Scientist: How does a small helical binder hold a protein surface that mixes greasy side chains with polar groups and charges? The target is the protein export chaperone SecB from Mucilaginibacter: MGVTNQPRLNFVGVDISSIHVEVQNQYTNAEIKHSILPKIILPKNLPDNFKVVMDVHIESEGYFNIKTIISGLFILNMEMEDKHRDTFMHLNAPAILFPYVRSFISTLTSNLGSSMGTIIIPPQVFKGEIEVIIESPQIED

The starting minibinder is: SRIERAAERAMREVADAVEEGDYLEALDLFIDFNEEFRDDPDFAEYAEAIYLVYAEKQREVEERERRENQ

Predicted structure:
């Protein structure tokens, strides 16, 4: 019988919880602004689980506005030092999720028709100081 | 580039560590890469690549162990 508590790190999947797109005018190569704000959510009742949630805002003033929330579910079932666990949550997990965010945005924008071109979000640097939110169970009296 | 060569080395070492069942060593390799390259603009791309090697090898080893335990 082997050791049963070996570390596990799994990227389980991606969820898109909201997509908001407004196209105002046909896009003509005006400036595009990008904002990607990651957050980490720790469920209280699933201590090995965490989510990285990326709040994505892409806009060109006068032409379009895109807001979407994309999250990745991760399992880190490990006996490890807290600083190493924090590094995975703040550095590795966002790095793993980001290519899916980029792919979604390029696919979404490529399908919005002749009024918009494909948008590819530039590389992001994640410095490991991500807001952590502890999620309370949905328990009512 | 230096990050590319380091990532290729980390991919091989992570696969070897997982094959040996040394998941703590595999995780240390992730941490070492993070500490050296966290400020590189290509960090996310290579960190993901290293994870994909880890995940594929982990899946292979787990499937093999499941068959051997039947």
């Amino acid at each position: 019988m082997g050791v049963t508590n070996q570390p596990r790190l799994n990227f389980v999947g991606v969820d898109i919880s909201s997509i908001h797109v407004e196209v105002q005018n046909q896009y003509t190569n005006a400036e595009i602004k990008h904002s990607i704000l990651p957050k980490i959510i720790l469920p209280k009742n699933l201590p090995d689980n965490f989510k990285v949630v990326m709040d994505v805002h892409i806009e060109s003033e006068g032409y379009f506005n895109i807001k979407t929330i994309i999250s990745g579910l991760f399992i880190l079932n490990m006996e490890m030092e807290d600083k190493h666990r924090d590094t995975f949550m703040h550095l590795n997990a966002p790095a793993i999720l980001f290519p899916y965010v980029r792919s979604f945005i390029s696919t979404l924008t490529s399908n919005l028709g002749s009024s918009m071109g494909t948008i590819i979000i530039p590389p992001q640097v994640f410095k490991g100081e991500i807001e952590v939110i502890i999620e309370s169970p949905q328990i009512e009296d | 580039s230096r990050i590319e060569r380091a990532a290729e080395r980390a991919m091989r070492e992570v696969a070897d560590a997982v094959e040996e069942g040394d998941y703590l060593e595999a995780l240390d390799l992730f941490i070492d890469f993070n500490e050296e390259f966290r400020d590189d603009p290509d960090f996310a791309e290579y960190a993901e690549a290293i994870y994909l090697v880890y995940a594929e090898k982990q899946r292979e080893v787990e499937e093999r162990e499941r068959r051997e335990n039947q």

Colleague: It has to cover nonpolar surface without crowding it or burying polar groups unpaired. Here the binder's second and third helices face the target's helices, strands and loops. Every structure and binding outcome we discuss is a computed prediction, not a measurement.

Scientist: How do you rate the binder replacements L24K and E48I, against the starting design?

Colleague: Most likely beneficial, by the prediction. In helix 2, L24 touches target P7, while K24 has no lasting contact. In helix 3, E48 lies against target I96 and P99, whereas I48 meets A95. Binder I31 also loses target T87, and binder N34 loses L91. Removing a charge from a nonpolar patch may help, but neither replacement is tested alone. Both carry forward into the running best.

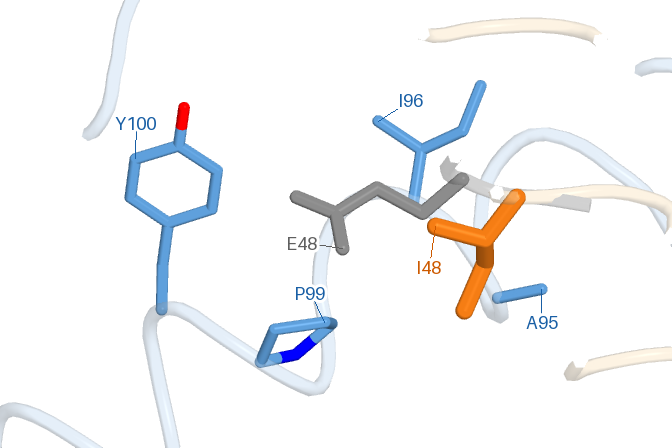
E48I near target A95, I96, P99 and Y100, with the old side chain gray, the new one orange and target residues blue. These views use one predicted model apiece and draw its polar contacts as dashes; the description keeps to bonds found in a majority of the models.

Scientist: Do F30L and E62A weaken or strengthen binding?

Colleague: They are predicted to weaken it. Leucine in helix 2 still meets target F88, as F30 does, and position 62 has no stable contact before or after. The contacts don't explain the loss, though leucine may cover F88 less well than a ring.

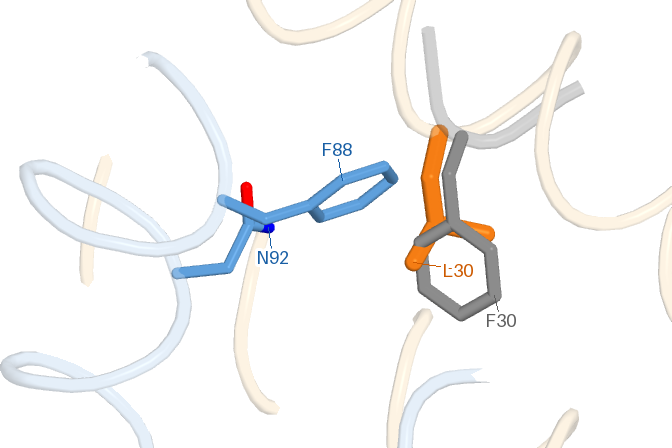
F30L beside target F88 and N92.

Scientist: Does the mutant with F30Q and E62D bind more tightly than the running best?

Colleague: No, less tightly in the model. Q30 keeps target F88 and adds a hydrogen bond to N92. D62 forms a salt bridge with target R8, which binder Q58 now touches too. More contacts need not mean a better design: possibly they cannot repay the loss of the aromatic ring.

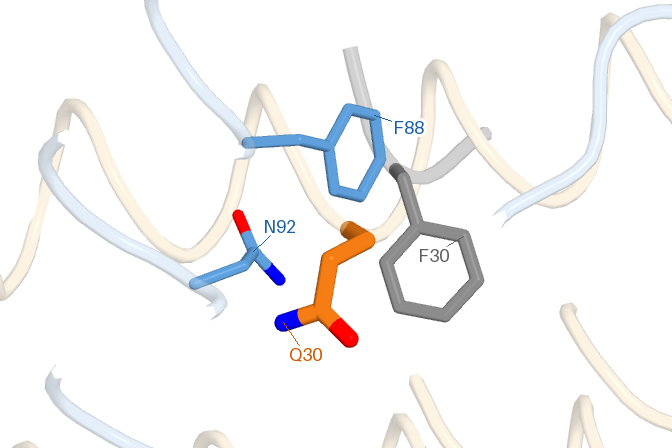
F30Q beside target F88 and N92.

Scientist: Is the version with N34W and F43M a better binder?

Colleague: No, it is predicted to be far poorer. In the running best, N34 in helix 2 touches target T87 and hydrogen-bonds to N92, while F43 in helix 3 rests against L91. The mutant has no reliable placement on the target. Tryptophan may be too bulky here, but F43M could contribute.

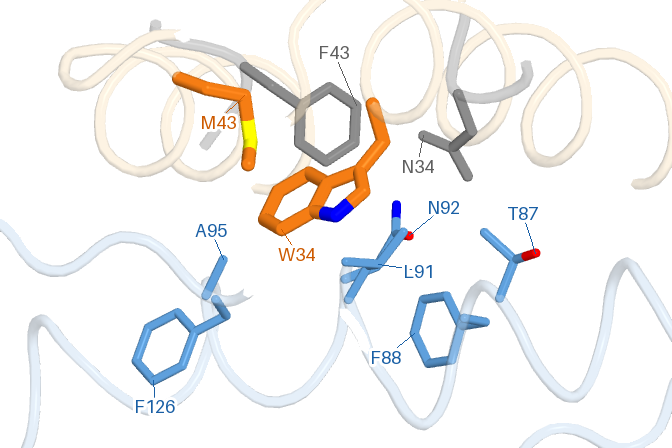
N34W and F43M among target T87, F88, L91, N92, A95 and F126.

Scientist: How would you rate F43M with A47D?

Colleague: Very harmful, the prediction suggests, and the binding arrangement becomes uncertain. F43's ring against target L91 is gone, and A47 in helix 3, which only grazes target N92, becomes charged. Burying that carboxylate could be costly, though the two effects can't be separated.

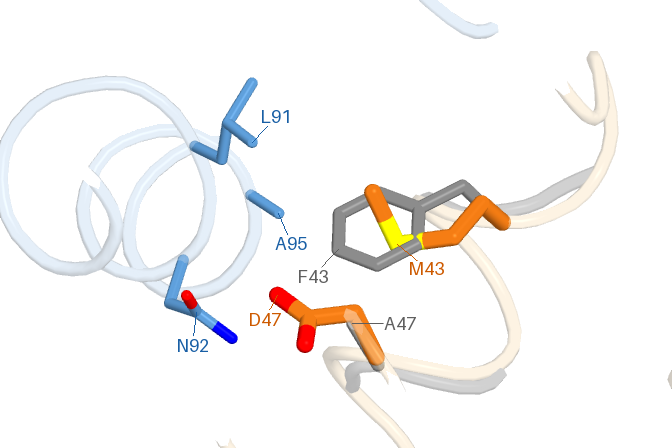
F43M and A47D laid onto the earlier design's pose, near target L91, N92 and A95.

Scientist: Do I31V and F43I strengthen binding or weaken it?

Colleague: They weaken it in the model. V31 in helix 2 keeps isoleucine's contact with target H84, and I43 keeps phenylalanine's with L91. Binder N34 gains contact with L91 while binder R38 loses it. Both new side chains are smaller, so I suspect they fill the interface less well.

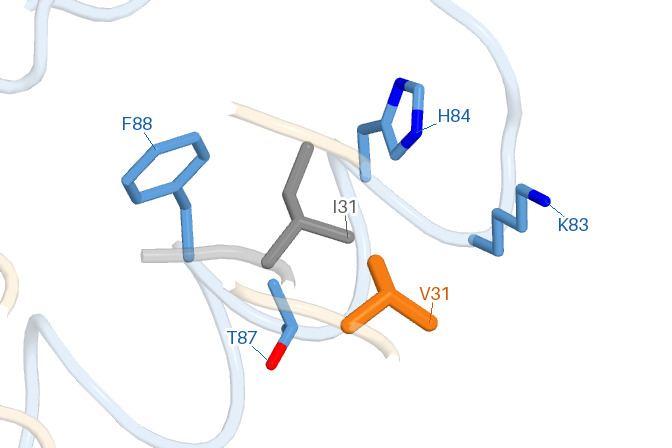
I31V near target K83, H84, T87 and F88.

Scientist: Do L27V and N34I together give tighter binding?

Colleague: No, the expected binding is much weaker. L27 in helix 2 reaches target P7 and M80, and N34 has its hydrogen bond to N92, but the mutant can't be placed with confidence. Valine may fall short of that nonpolar pair, and isoleucine may crowd position 34.

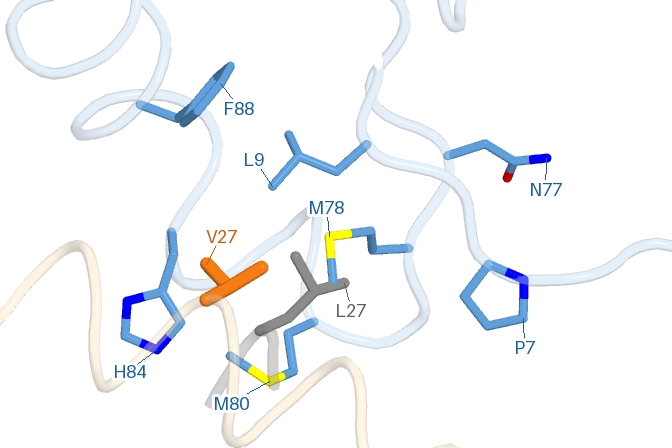
L27V near target P7, L9, M80, H84 and F88.

Scientist: Is the mutant with R38Y and N69T a better binder than the running best?

Colleague: No, a poorer one as modelled. Y38, in the loop between helices 2 and 3, touches target L91 just as arginine does. Position 69, near the binder's end, has no persistent contact either way. Target T87 gains binder I31 and loses N34. These small shifts offer no clear explanation.

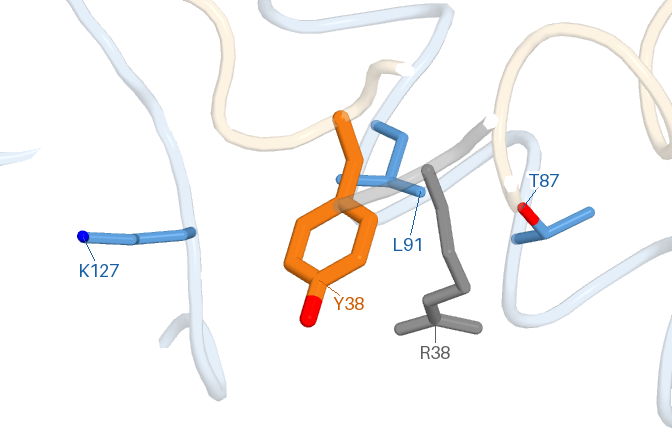
R38Y near target T87, L91 and K127.

Scientist: What is your rating of Y51M with Y54S?

Colleague: Predicted to be very harmful. Both tyrosines are in helix 3: Y51 lies against target L9 and I96, and Y54 hydrogen-bonds to the backbone of L9, in a strand. Without them, no dependable complex emerges. Methionine lacks the flat ring, and serine is probably too short to reach that backbone.

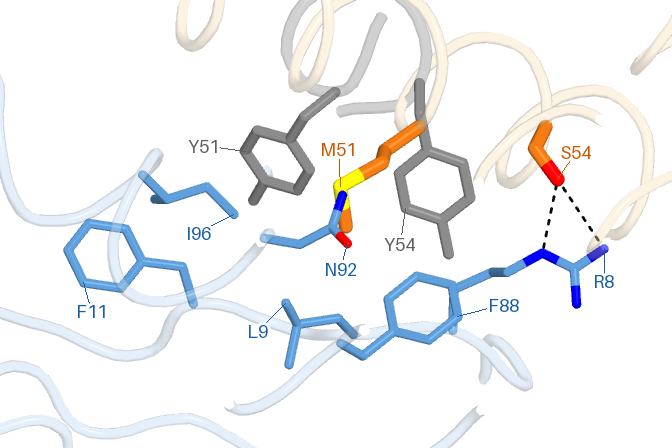
Y51M and Y54S near target R8, L9, F11, F88, N92 and I96.

Scientist: Do Y23R and Y54V weaken or strengthen the interaction?

Colleague: They weaken it greatly in the prediction, leaving the binder's position unresolved. Y23 in helix 2 touches target Q6 and R8, so arginine there might be repelled by R8. Valine has no hydroxyl to renew Y54's bond to target L9. Either could be responsible.

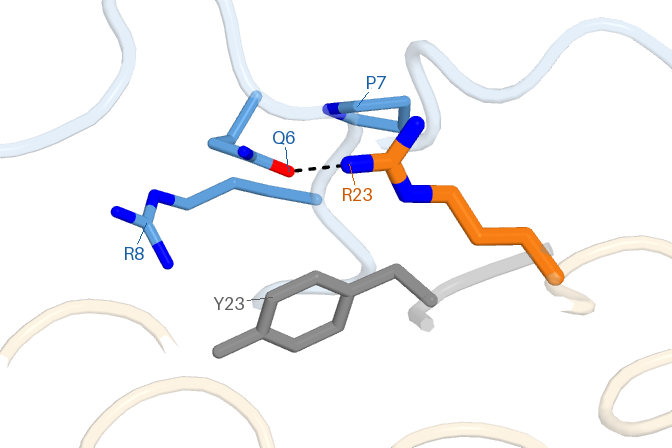
Y23R beside target Q6, P7 and R8.

Scientist: Does N34P alone bind more tightly than the running best?

Colleague: No, far less tightly, as computed. Asparagine's contacts with target T87 and N92 give way to no trustworthy arrangement. Proline lacks a backbone NH and its ring tends to distort helices, so it may disturb helix 2 itself.

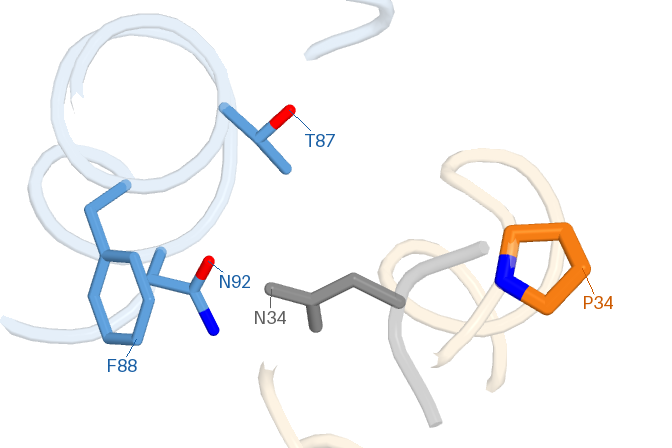
N34P laid onto the earlier design's pose, near target T87, F88 and N92.

Scientist: Is the N34L version a better binder?

Colleague: No, it is expected to be much poorer, again with an uncertain placement. Leucine suits helices, so backbone distortion is an unlikely cause. It may be too bulky beside target T87 and N92, or leave N92's amide covered without a partner.

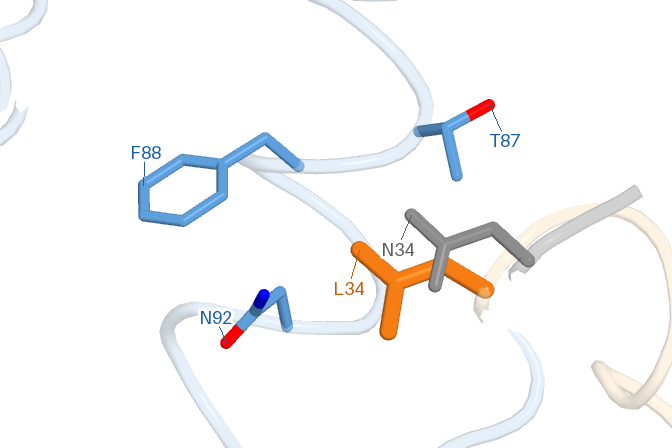
N34L near target T87, F88 and N92.

Scientist: How do L27Y and Y51R rate?

Colleague: Very harmful, going by the model, which finds no convincing fit. Tyrosine may overfill L27's place against target P7 and M80. Arginine brings a charge to where Y51 covers the nonpolar L9 and I96. Both are plausible causes, and neither is isolated.

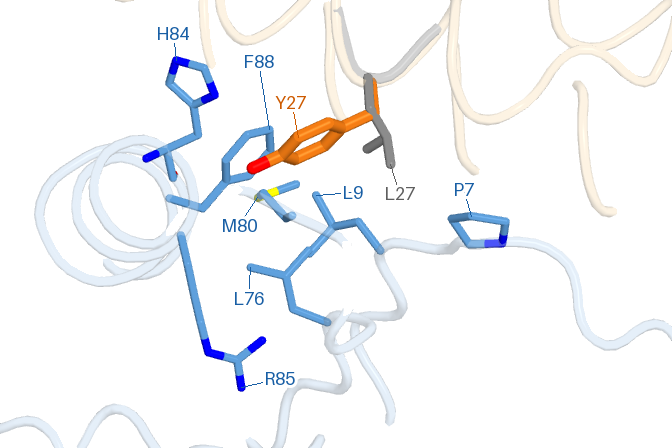
L27Y laid onto the earlier design's pose, near target P7, L9, L76, M80, H84 and F88.

Scientist: Do I31E and P41D strengthen or weaken binding?

Colleague: The prediction is that they weaken it. E31 gives up isoleucine's contact with target H84 and instead touches and hydrogen-bonds to T87. In the binder's loop, P41 skims target V125, and D41 skims both P123 and V125. Binder F43 loses target L91. One new hydrogen bond may not make up for the lost packing.

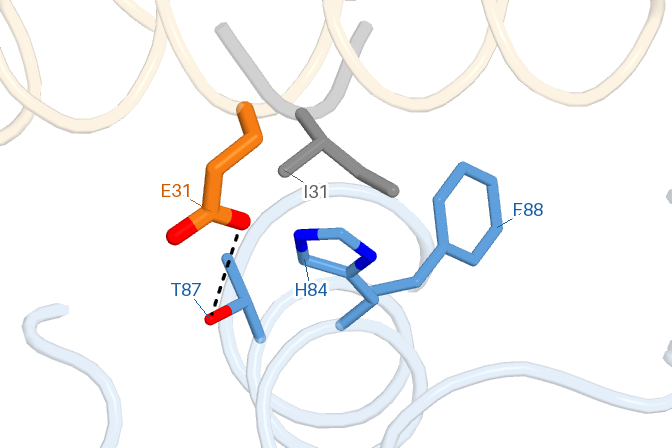
I31E near target H84, T87 and F88.

Scientist: Does the mutant with F43I and Y54R bind more tightly?

Colleague: No, far less tightly in the model, with no secure placement. F43 normally meets target L91, and Y54 bonds to the L9 backbone. The earlier mutant containing F43I stays docked, which casts suspicion on Y54R, perhaps through its charge near target R8. That mutant also carries I31V, though, so the comparison is imperfect.

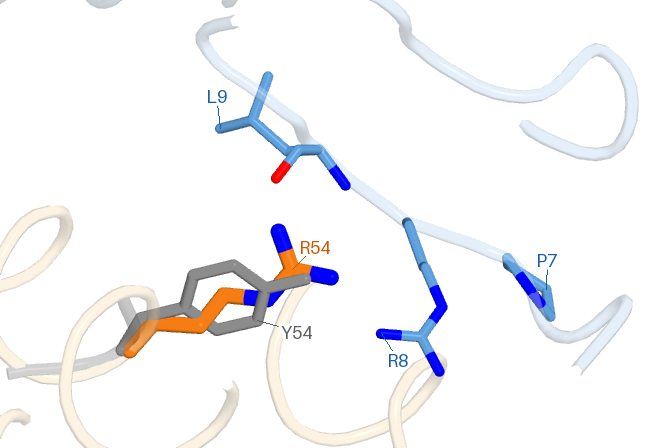
Y54R laid onto the earlier design's pose, near target P7, R8 and L9.

Scientist: Is the N34G version a better binder than the running best?

Colleague: Yes, a far better one in the prediction. Glycine gives up asparagine's contact with target T87 and its hydrogen bond to N92, and only brushes L91 and N92. But binder F30 now touches N92 and hydrogen-bonds to it through its backbone, and binder D28 hydrogen-bonds to target H84. I infer that removing the side chain lets helix 2 settle closer, with N92 finding a new partner. That also fits the poor showing of tryptophan, isoleucine, leucine and proline here. N34G joins the running best.

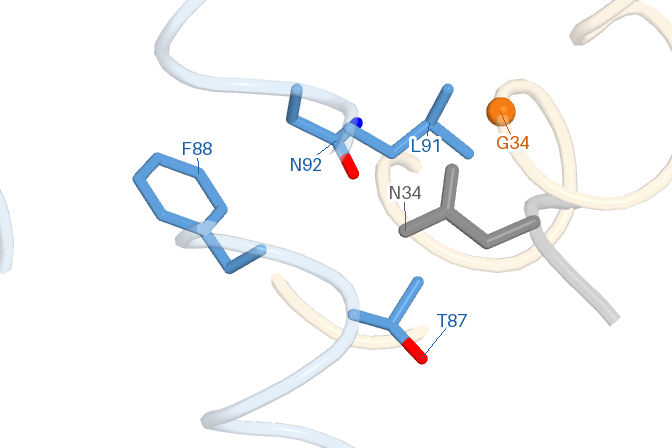
N34G near target T87, F88, L91 and N92.

Scientist: How do you rate D28L with I48L?

Colleague: Beneficial, according to the prediction. In helix 2, L28 trades aspartate's hydrogen bond to target H84 for nonpolar contact with the same residue. I48, which by now touches target I96, P99 and Y100, becomes a leucine touching P99 and Y100. Leucine favors helices more than either old residue and may suit these rings, but the credit can't be divided. Both carry forward.

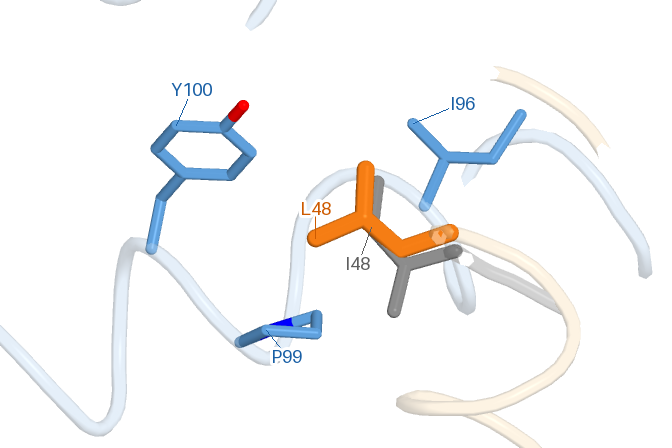
I48L near target I96, P99 and Y100.

Scientist: Which design is best overall?

Colleague: That one, with L24K, D28L, N34G and E48L relative to the start. Its predicted binding is far better, and its modelled interface is confident. Its sequence is: SRIERAAERAMREVADAVEEGDYKEALLLFIDFGEEFRDDPDFAEYALAIYLVYAEKQREVEERERRENQ

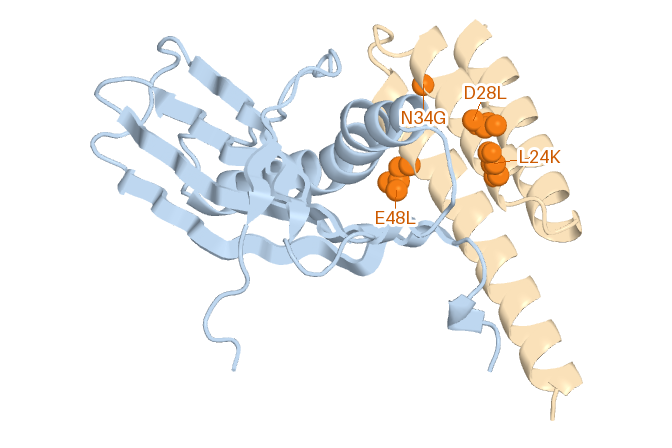
The final complex, with the target pale blue, the binder pale orange and side chains that differ from the start as orange spheres.

Scientist: So what does this target want from a binder?

Colleague: The predictions favor close nonpolar contact from two helices. On helix 2, that means L27 against target L9 and M80, L28 and I31 against H84, and an aromatic F30 against F88, N92 and I96. The clearest preference is glycine at binder position 34, apparently making room for target N92 to bond to the binder's backbone.

On helix 3, they favor F43 against target L91 and A95, a small A47, and leucine at 48 against P99 and Y100. Tyrosines at 51 and 54 combine packing with hydrogen bonds to the backbone of target F11 and L9. Around this core, binder R38 bonds to the backbone of target F126 and K127, while binder E45 and E62 form salt bridges with target R102 and R8.

They disfavor bulk or proline at binder position 34, loss of the aromatic rings at 23, 30, 43, 51 and 54, resizing L27, and new charges at 31, 47, 51 or 54. Apart from position 34, these lessons come from paired replacements, so they are less certain for any single residue.